The starting design is a 72-residue minibinder that lays its second strand along an exposed strand of the target, an acyl-CoA thioesterase from Myxococcota. All structures and binding effects described here come from computation, and none has been measured.

Target sequence: METSGFAITVELPVLWGDMDALGHVNNAVYARWLEEARIRYFERVAPFEPDGVGPILAHQAIDFRLPVVYPDRVTVGVRVSRVGTTSLTLAYQVRSEAAAAVVVDAQSVIVLYDYAKGGKVPIADNLRARIEQLEAASAVKTTT

Starting design: RLLEATYFYEDGTARVVQFFPDFGGDDDDVSEELAKFSDEELSQLFVERVNQKNGNVSYEEMLAFLREKANQ

Binder residues Ala14, Val16, Gln18 and Phe20 form backbone hydrogen bonds with target Phe64, Ile62, Gln60 and Ala58, respectively. The binder's following loop reaches target Arg82, Gly84 to Ser87, and Lys120, while its third helix rests Tyr59 on the target sheet. This design is the first template, the best so far, to which mutations are applied.

The first variant combines Tyr9Phe, Ala14Val, Arg15Tyr and Tyr59Arg. In the template, Tyr9 hydrogen-bonds to target Asp63, Arg15 forms a salt bridge with it, and Tyr59 lies against target Ala58, His59 and Val109. The variant's predicted binding falls far short of the template's. No reliable pose emerges, possibly because Asp63 loses both polar partners.

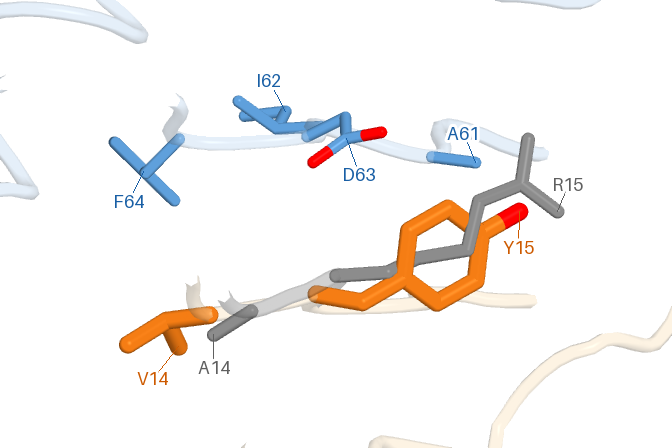
Arg15Tyr and Ala14Val near target Ala61 to Phe64, with old side chains gray, new ones orange and target residues blue. The close-ups each come from a single predicted structure, whose polar contacts are dashed; some don't hold up in repeat predictions, and the text doesn't count them.

Next come Tyr9Leu, Phe20Asp, Asp27Ala and Glu60Arg. The Phe20 ring sits on target Leu57 and Ala58, and the Asp27 backbone bonds to target Lys120. Predicted affinity is diminished. The backbone bonds survive, but Leu9 cannot hydrogen-bond to target Asp63 and Asp20 gives up Leu57; either loss could contribute.

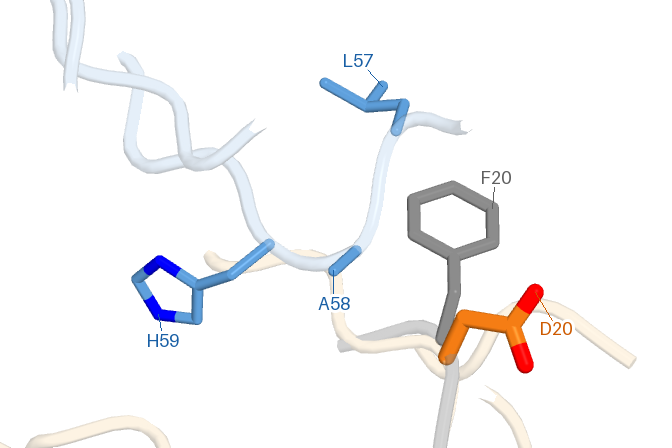
Phe20Asp beside target Leu57, Ala58 and His59.

Tyr9Ser, Phe19Val, Phe20Pro and Asp39Asn alter a partner of target Asp63, a residue grazing target His59, the strand's link to target Ala58, and a position away from the interface. Should the binder carry them, its affinity is expected to fall sharply. The pose becomes uncertain. Proline lacks an amide hydrogen and may disrupt the strand pairing.

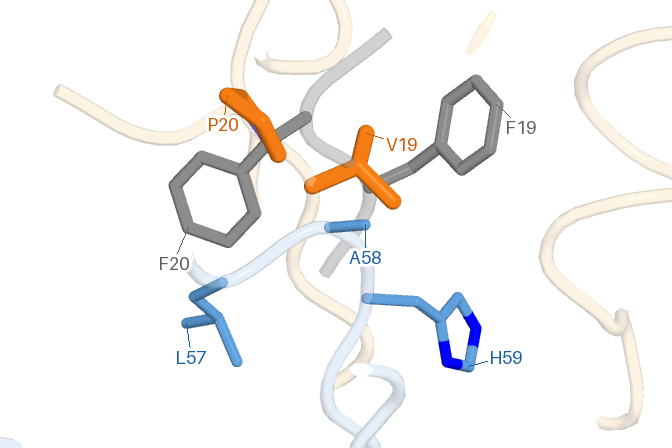
Phe20Pro and Phe19Val near target Leu57 to His59.

Thr13Ser, Phe20Trp, Asp22Glu and Gln52Glu follow. Apart from Phe20, only Thr13 meets the target, brushing Phe64 and Arg65. In this variant, modelled recognition of the target is about the same. Trp20 keeps the backbone bond and extends to target His59, so the larger ring seems tolerated without adding much.

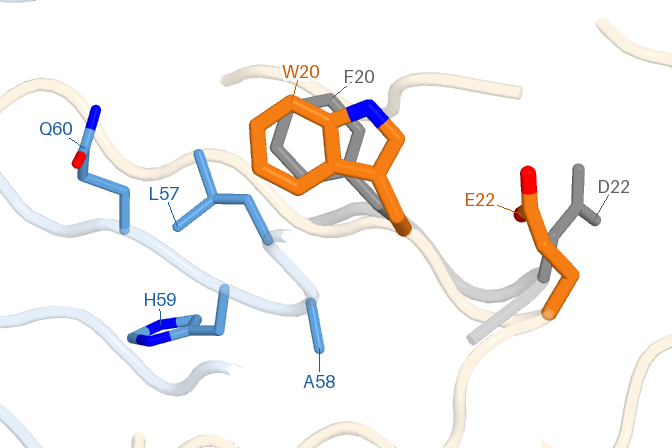
Phe20Trp and Asp22Glu with target Leu57 to Gln60.

Arg15Met, Phe19Tyr and Tyr59Ile replace the salt-bridge partner of target Asp63 and two aromatics beside target His59. The variant is predicted to underperform the template by a wide margin. Tyr19 now leans on His59, but Met15 touches Asp63 without pairing its charge, and Ile59 loses target Ala58. These losses probably outweigh the gain.

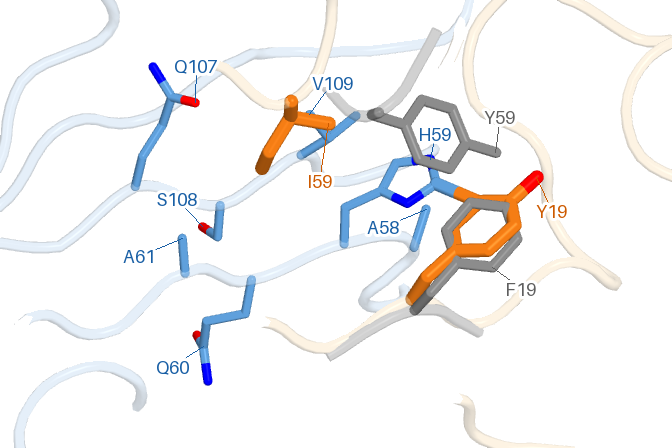
Tyr59Ile and Phe19Tyr near target Ala58 to Ala61 and Gln107 to Val109.

Ala14Ile, Phe19Tyr and Gly25Gln touch the paired strand and the loop, where the Gly25 backbone bonds to target Thr86 and Lys120. Computed affinity drops. Gln25 loses both bonds, binder Asp26 loses its salt bridge to target Arg82, and Tyr9 its bond to target Asp63. A side chain at position 25 may unseat the loop.

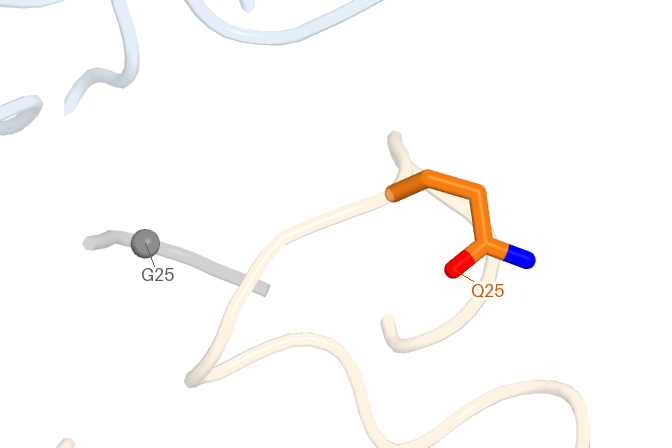
Gly25Gln, with the old binder laid onto the new pose and no target residue close enough to draw.

The next variant carries Ala14Pro, Val16Leu, Gln18Trp and Asn54Gly. The first three sites pair with the target strand, and Gln18 also hydrogen-bonds to target Gln60 through its side chain. With these mutations, affinity is expected to fall. The pairing persists, and Trp18 trades that side-chain bond for contact with target Ala31 and Leu57. The contacts do not clearly explain the decline.

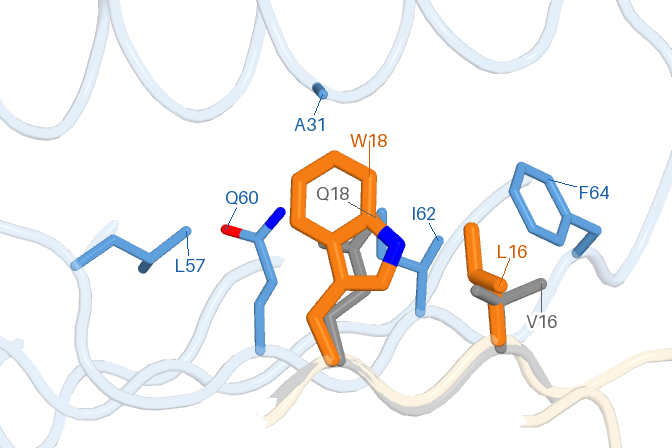
Gln18Trp and Val16Leu among target Ala31, Leu57, Gln60, Ile62 and Phe64.

Tyr9Pro, Thr13Ala and Gly25Ala revisit the contacts with target Asp63, Phe64 and Arg65, and Thr86 and Lys120, respectively. Predicted recognition is far poorer. Pro9 leaves the interface, and Ala25 loses the glycine's bonds, although neighboring backbone groups form substitutes. Even a methyl may distort this loop, but proline in the first strand could also be responsible.

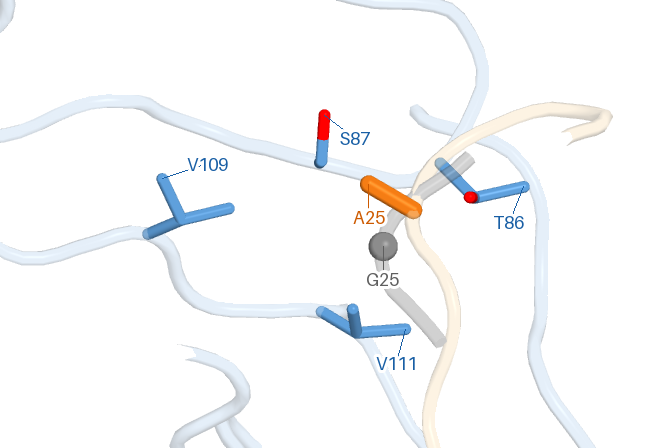
Gly25Ala beside target Thr86, Ser87, Val109 and Val111.

Val17Ile, Phe19Met, Phe20Ser and Asp22Glu come next. Val17 and Phe19 only skim target His59 and its neighbors, Phe20 covers target Leu57 and Ala58, and Asp22 makes no lasting contact. The variant's predicted binding outperforms the template's, and it becomes the new template. Ile17 and Met19 both settle against His59, Ser20 keeps the backbone bond, and binder Phe23 gains Ala58. Closer nonpolar packing plausibly helps, though no mutation is isolated. Neither the ring at position 20 nor Gln18's side-chain bond, also lost, appears essential.

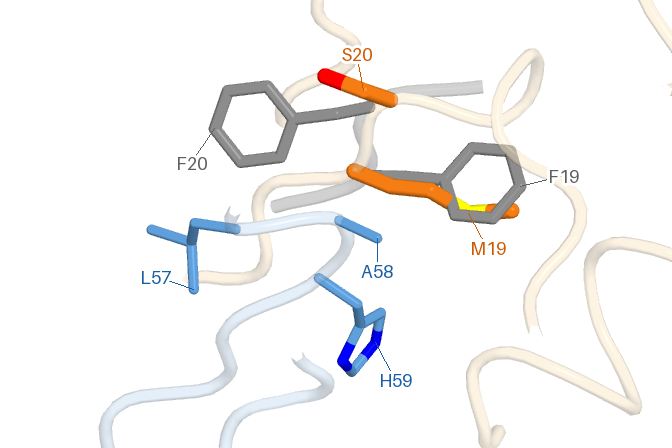
Phe20Ser and Phe19Met beside target Leu57 to His59.

Met19Ile, Asp26Glu, Asp29Asn and Ser58Asn are applied to this template. Met19 rests on target His59, and positions 29 and 58 make only glancing contacts. Asp26 pairs with target Arg82 and hydrogen-bonds to the backbone of target Thr85, Thr86 and Ser87, and to the latter two hydroxyls. Predicted affinity is greatly diminished. Glu26 loses this whole network, and packing on His59 loosens. The site probably needs aspartate's short reach as well as its charge.

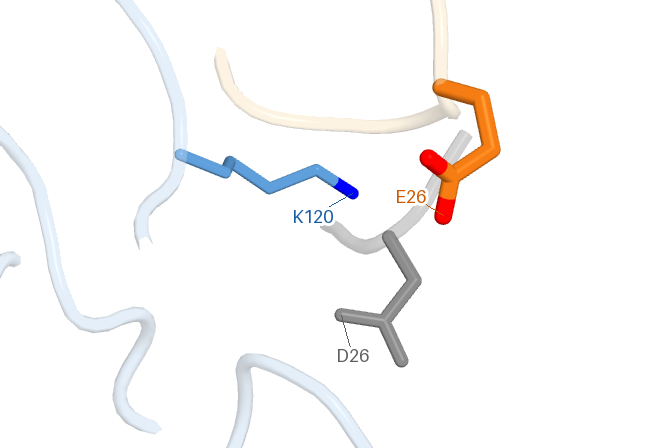
Asp26Glu near target Lys120, with the old binder laid onto the new pose.

Arg15Glu, Phe23Gln and Glu60Leu alter residues that here form salt bridges with target Asp63 (Arg15) and Arg82 (Glu60), or cover target Ile56, Ala58 and Tyr113 (Phe23). A binder carrying all three is expected to lose much of its affinity. No dependable pose is found. Glu15 would face a like charge, and glutamine seems poorly suited to a nonpolar patch.

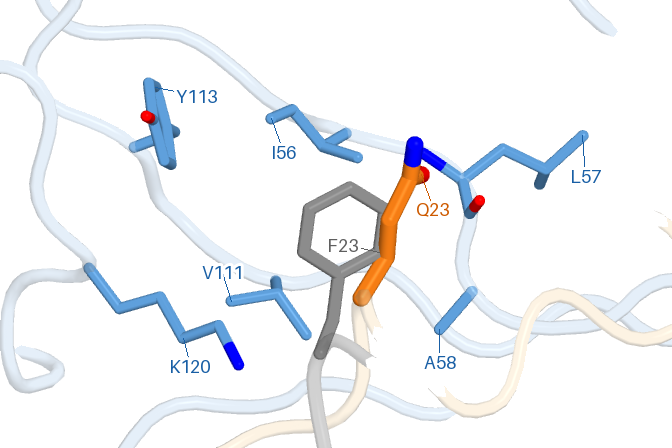
Phe23Gln near target Ile56 to Ala58, Val111, Tyr113 and Lys120.

Val16Leu, Gly25Leu and Asp26Asn change the residue lying on target Phe64 and the two that bond to target Thr86. Modelled recognition is much poorer. Leu16 adds packing on target Ile62, but both loop residues lose their hydrogen bonds, as does binder Asp27. Added bulk, lost charge or both may displace the loop.

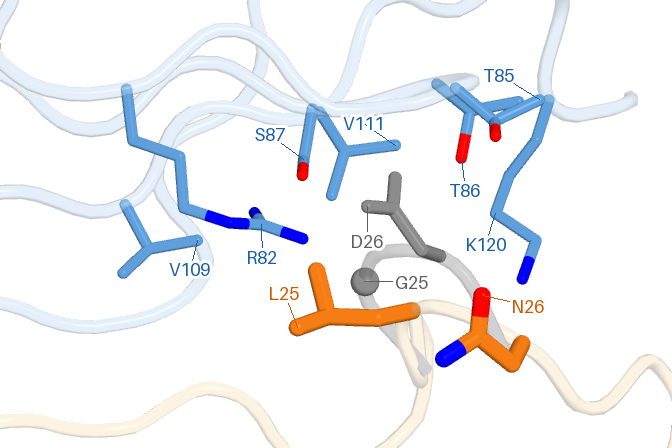
Asp26Asn and Gly25Leu near target Arg82, Thr85 to Ser87, Val109, Val111 and Lys120.

Arg15Asn, Asp27Ala and Glu60Ala neutralize residues that contact target Asp63, Lys120 and Arg82, respectively. The variant underperforms the template in predicted binding. Ala27 retains its backbone bond, while both salt bridges vanish. Losing the one to Asp63 is a likely cost, in keeping with the earlier Arg15 replacements.

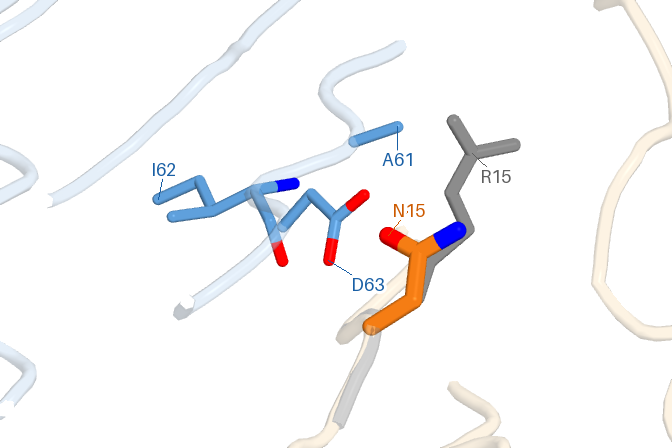
Arg15Asn beside target Ala61, Ile62 and Asp63.

Phe23Trp, Asp27Ser and Val57Ile involve the ring on target Ile56, Ala58 and Tyr113, a backbone link to target Lys120, and a faint contact with target His59. Predicted affinity improves, and this variant becomes the template. Trp23 keeps the old contacts and adds target Val111, while Ser27 and Ile57 behave like their predecessors. Fuller coverage of the nonpolar patch is the likeliest reason, though untested alone. Binder Glu60 loses its salt bridge, which suggests it is dispensable.

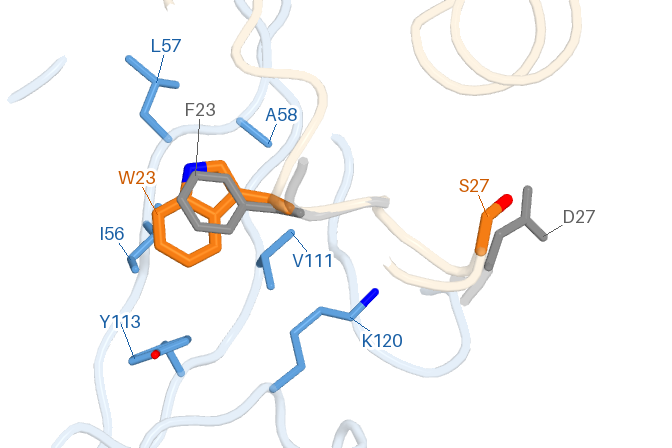
Phe23Trp and Asp27Ser with target Ile56 to Ala58, Val111, Tyr113 and Lys120.

Ala14Lys, Gln18Leu, Gly24Tyr and Asp26Leu change two strand-pairing residues, a glycine grazing target Lys120, and the aspartate held by target Arg82 and Gly84 to Ser87. Should the binder carry them, its predicted affinity falls. The strand stays paired, but Leu26 cannot replace the carboxylate's bonds, and binder Trp23 and Gly25 lose backbone bonds too. A loosened loop is the probable cause.

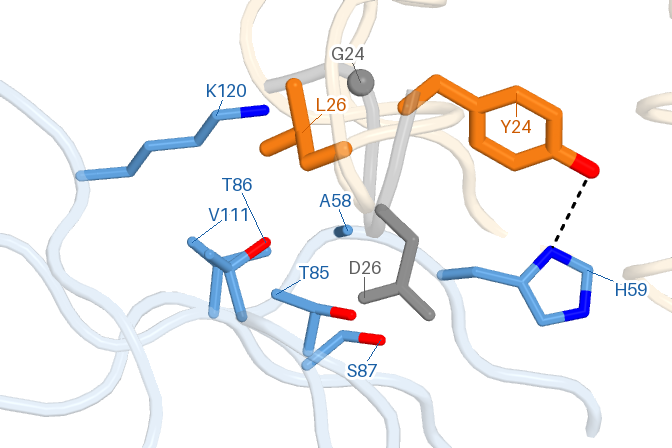
Asp26Leu and Gly24Tyr near target Ala58, His59, Thr85 to Ser87, Val111 and Lys120.

Tyr9Leu, Thr13Met, Arg15Gln and Asp26His replace both polar partners of target Asp63, a residue now resting on target Arg65, and the loop aspartate. Predicted recognition is far poorer. The complex has no trustworthy pose, perhaps because polar anchors at both ends of the interface go together.

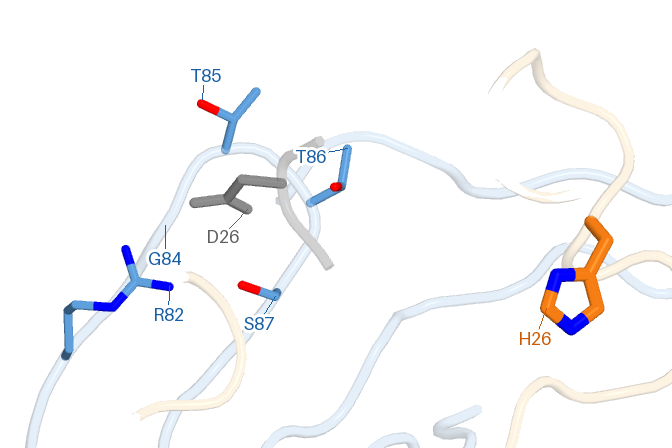
Asp26His near target Arg82 and Gly84 to Ser87, with the variant laid onto the earlier design's pose.

The best design overall carries Val17Ile, Phe19Met, Phe20Ser, Asp22Glu, Phe23Trp, Asp27Ser and Val57Ile. It is predicted to bind far better than the starting design, with a confidently modelled interface.

Final design: RLLEATYFYEDGTARVIQMSPEWGGDSDDVSEELAKFSDEELSQLFVERVNQKNGNISYEEMLAFLREKANQ

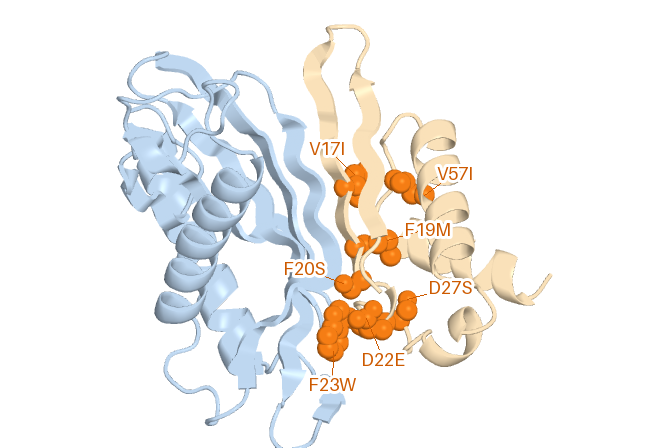
The final complex, with the target pale blue, the binder pale orange and side chains that differ from the start as orange spheres.

The predictions favor a binder strand paired with target Ala58 to Phe64 through positions 14, 16, 18 and 20, where serine suffices at 20. They favor arginine at 15 and tyrosine at 9 facing target Asp63, with isoleucine at 17, methionine at 19 and tyrosine at 59 around target His59. In the loop, they favor a large aromatic at 23 over target Ile56, Ala58, Val111 and Tyr113, glycine at 25, and aspartate at 26 to engage target Arg82 and Thr85 to Ser87. Position 27 appears to contribute mainly its backbone. Since mutations always came in groups, individual roles remain inferences, but the pattern argues against proline in the strands, removing or reversing the charge at 15, any side chain at 25, and replacing Asp26, even with glutamate or asparagine.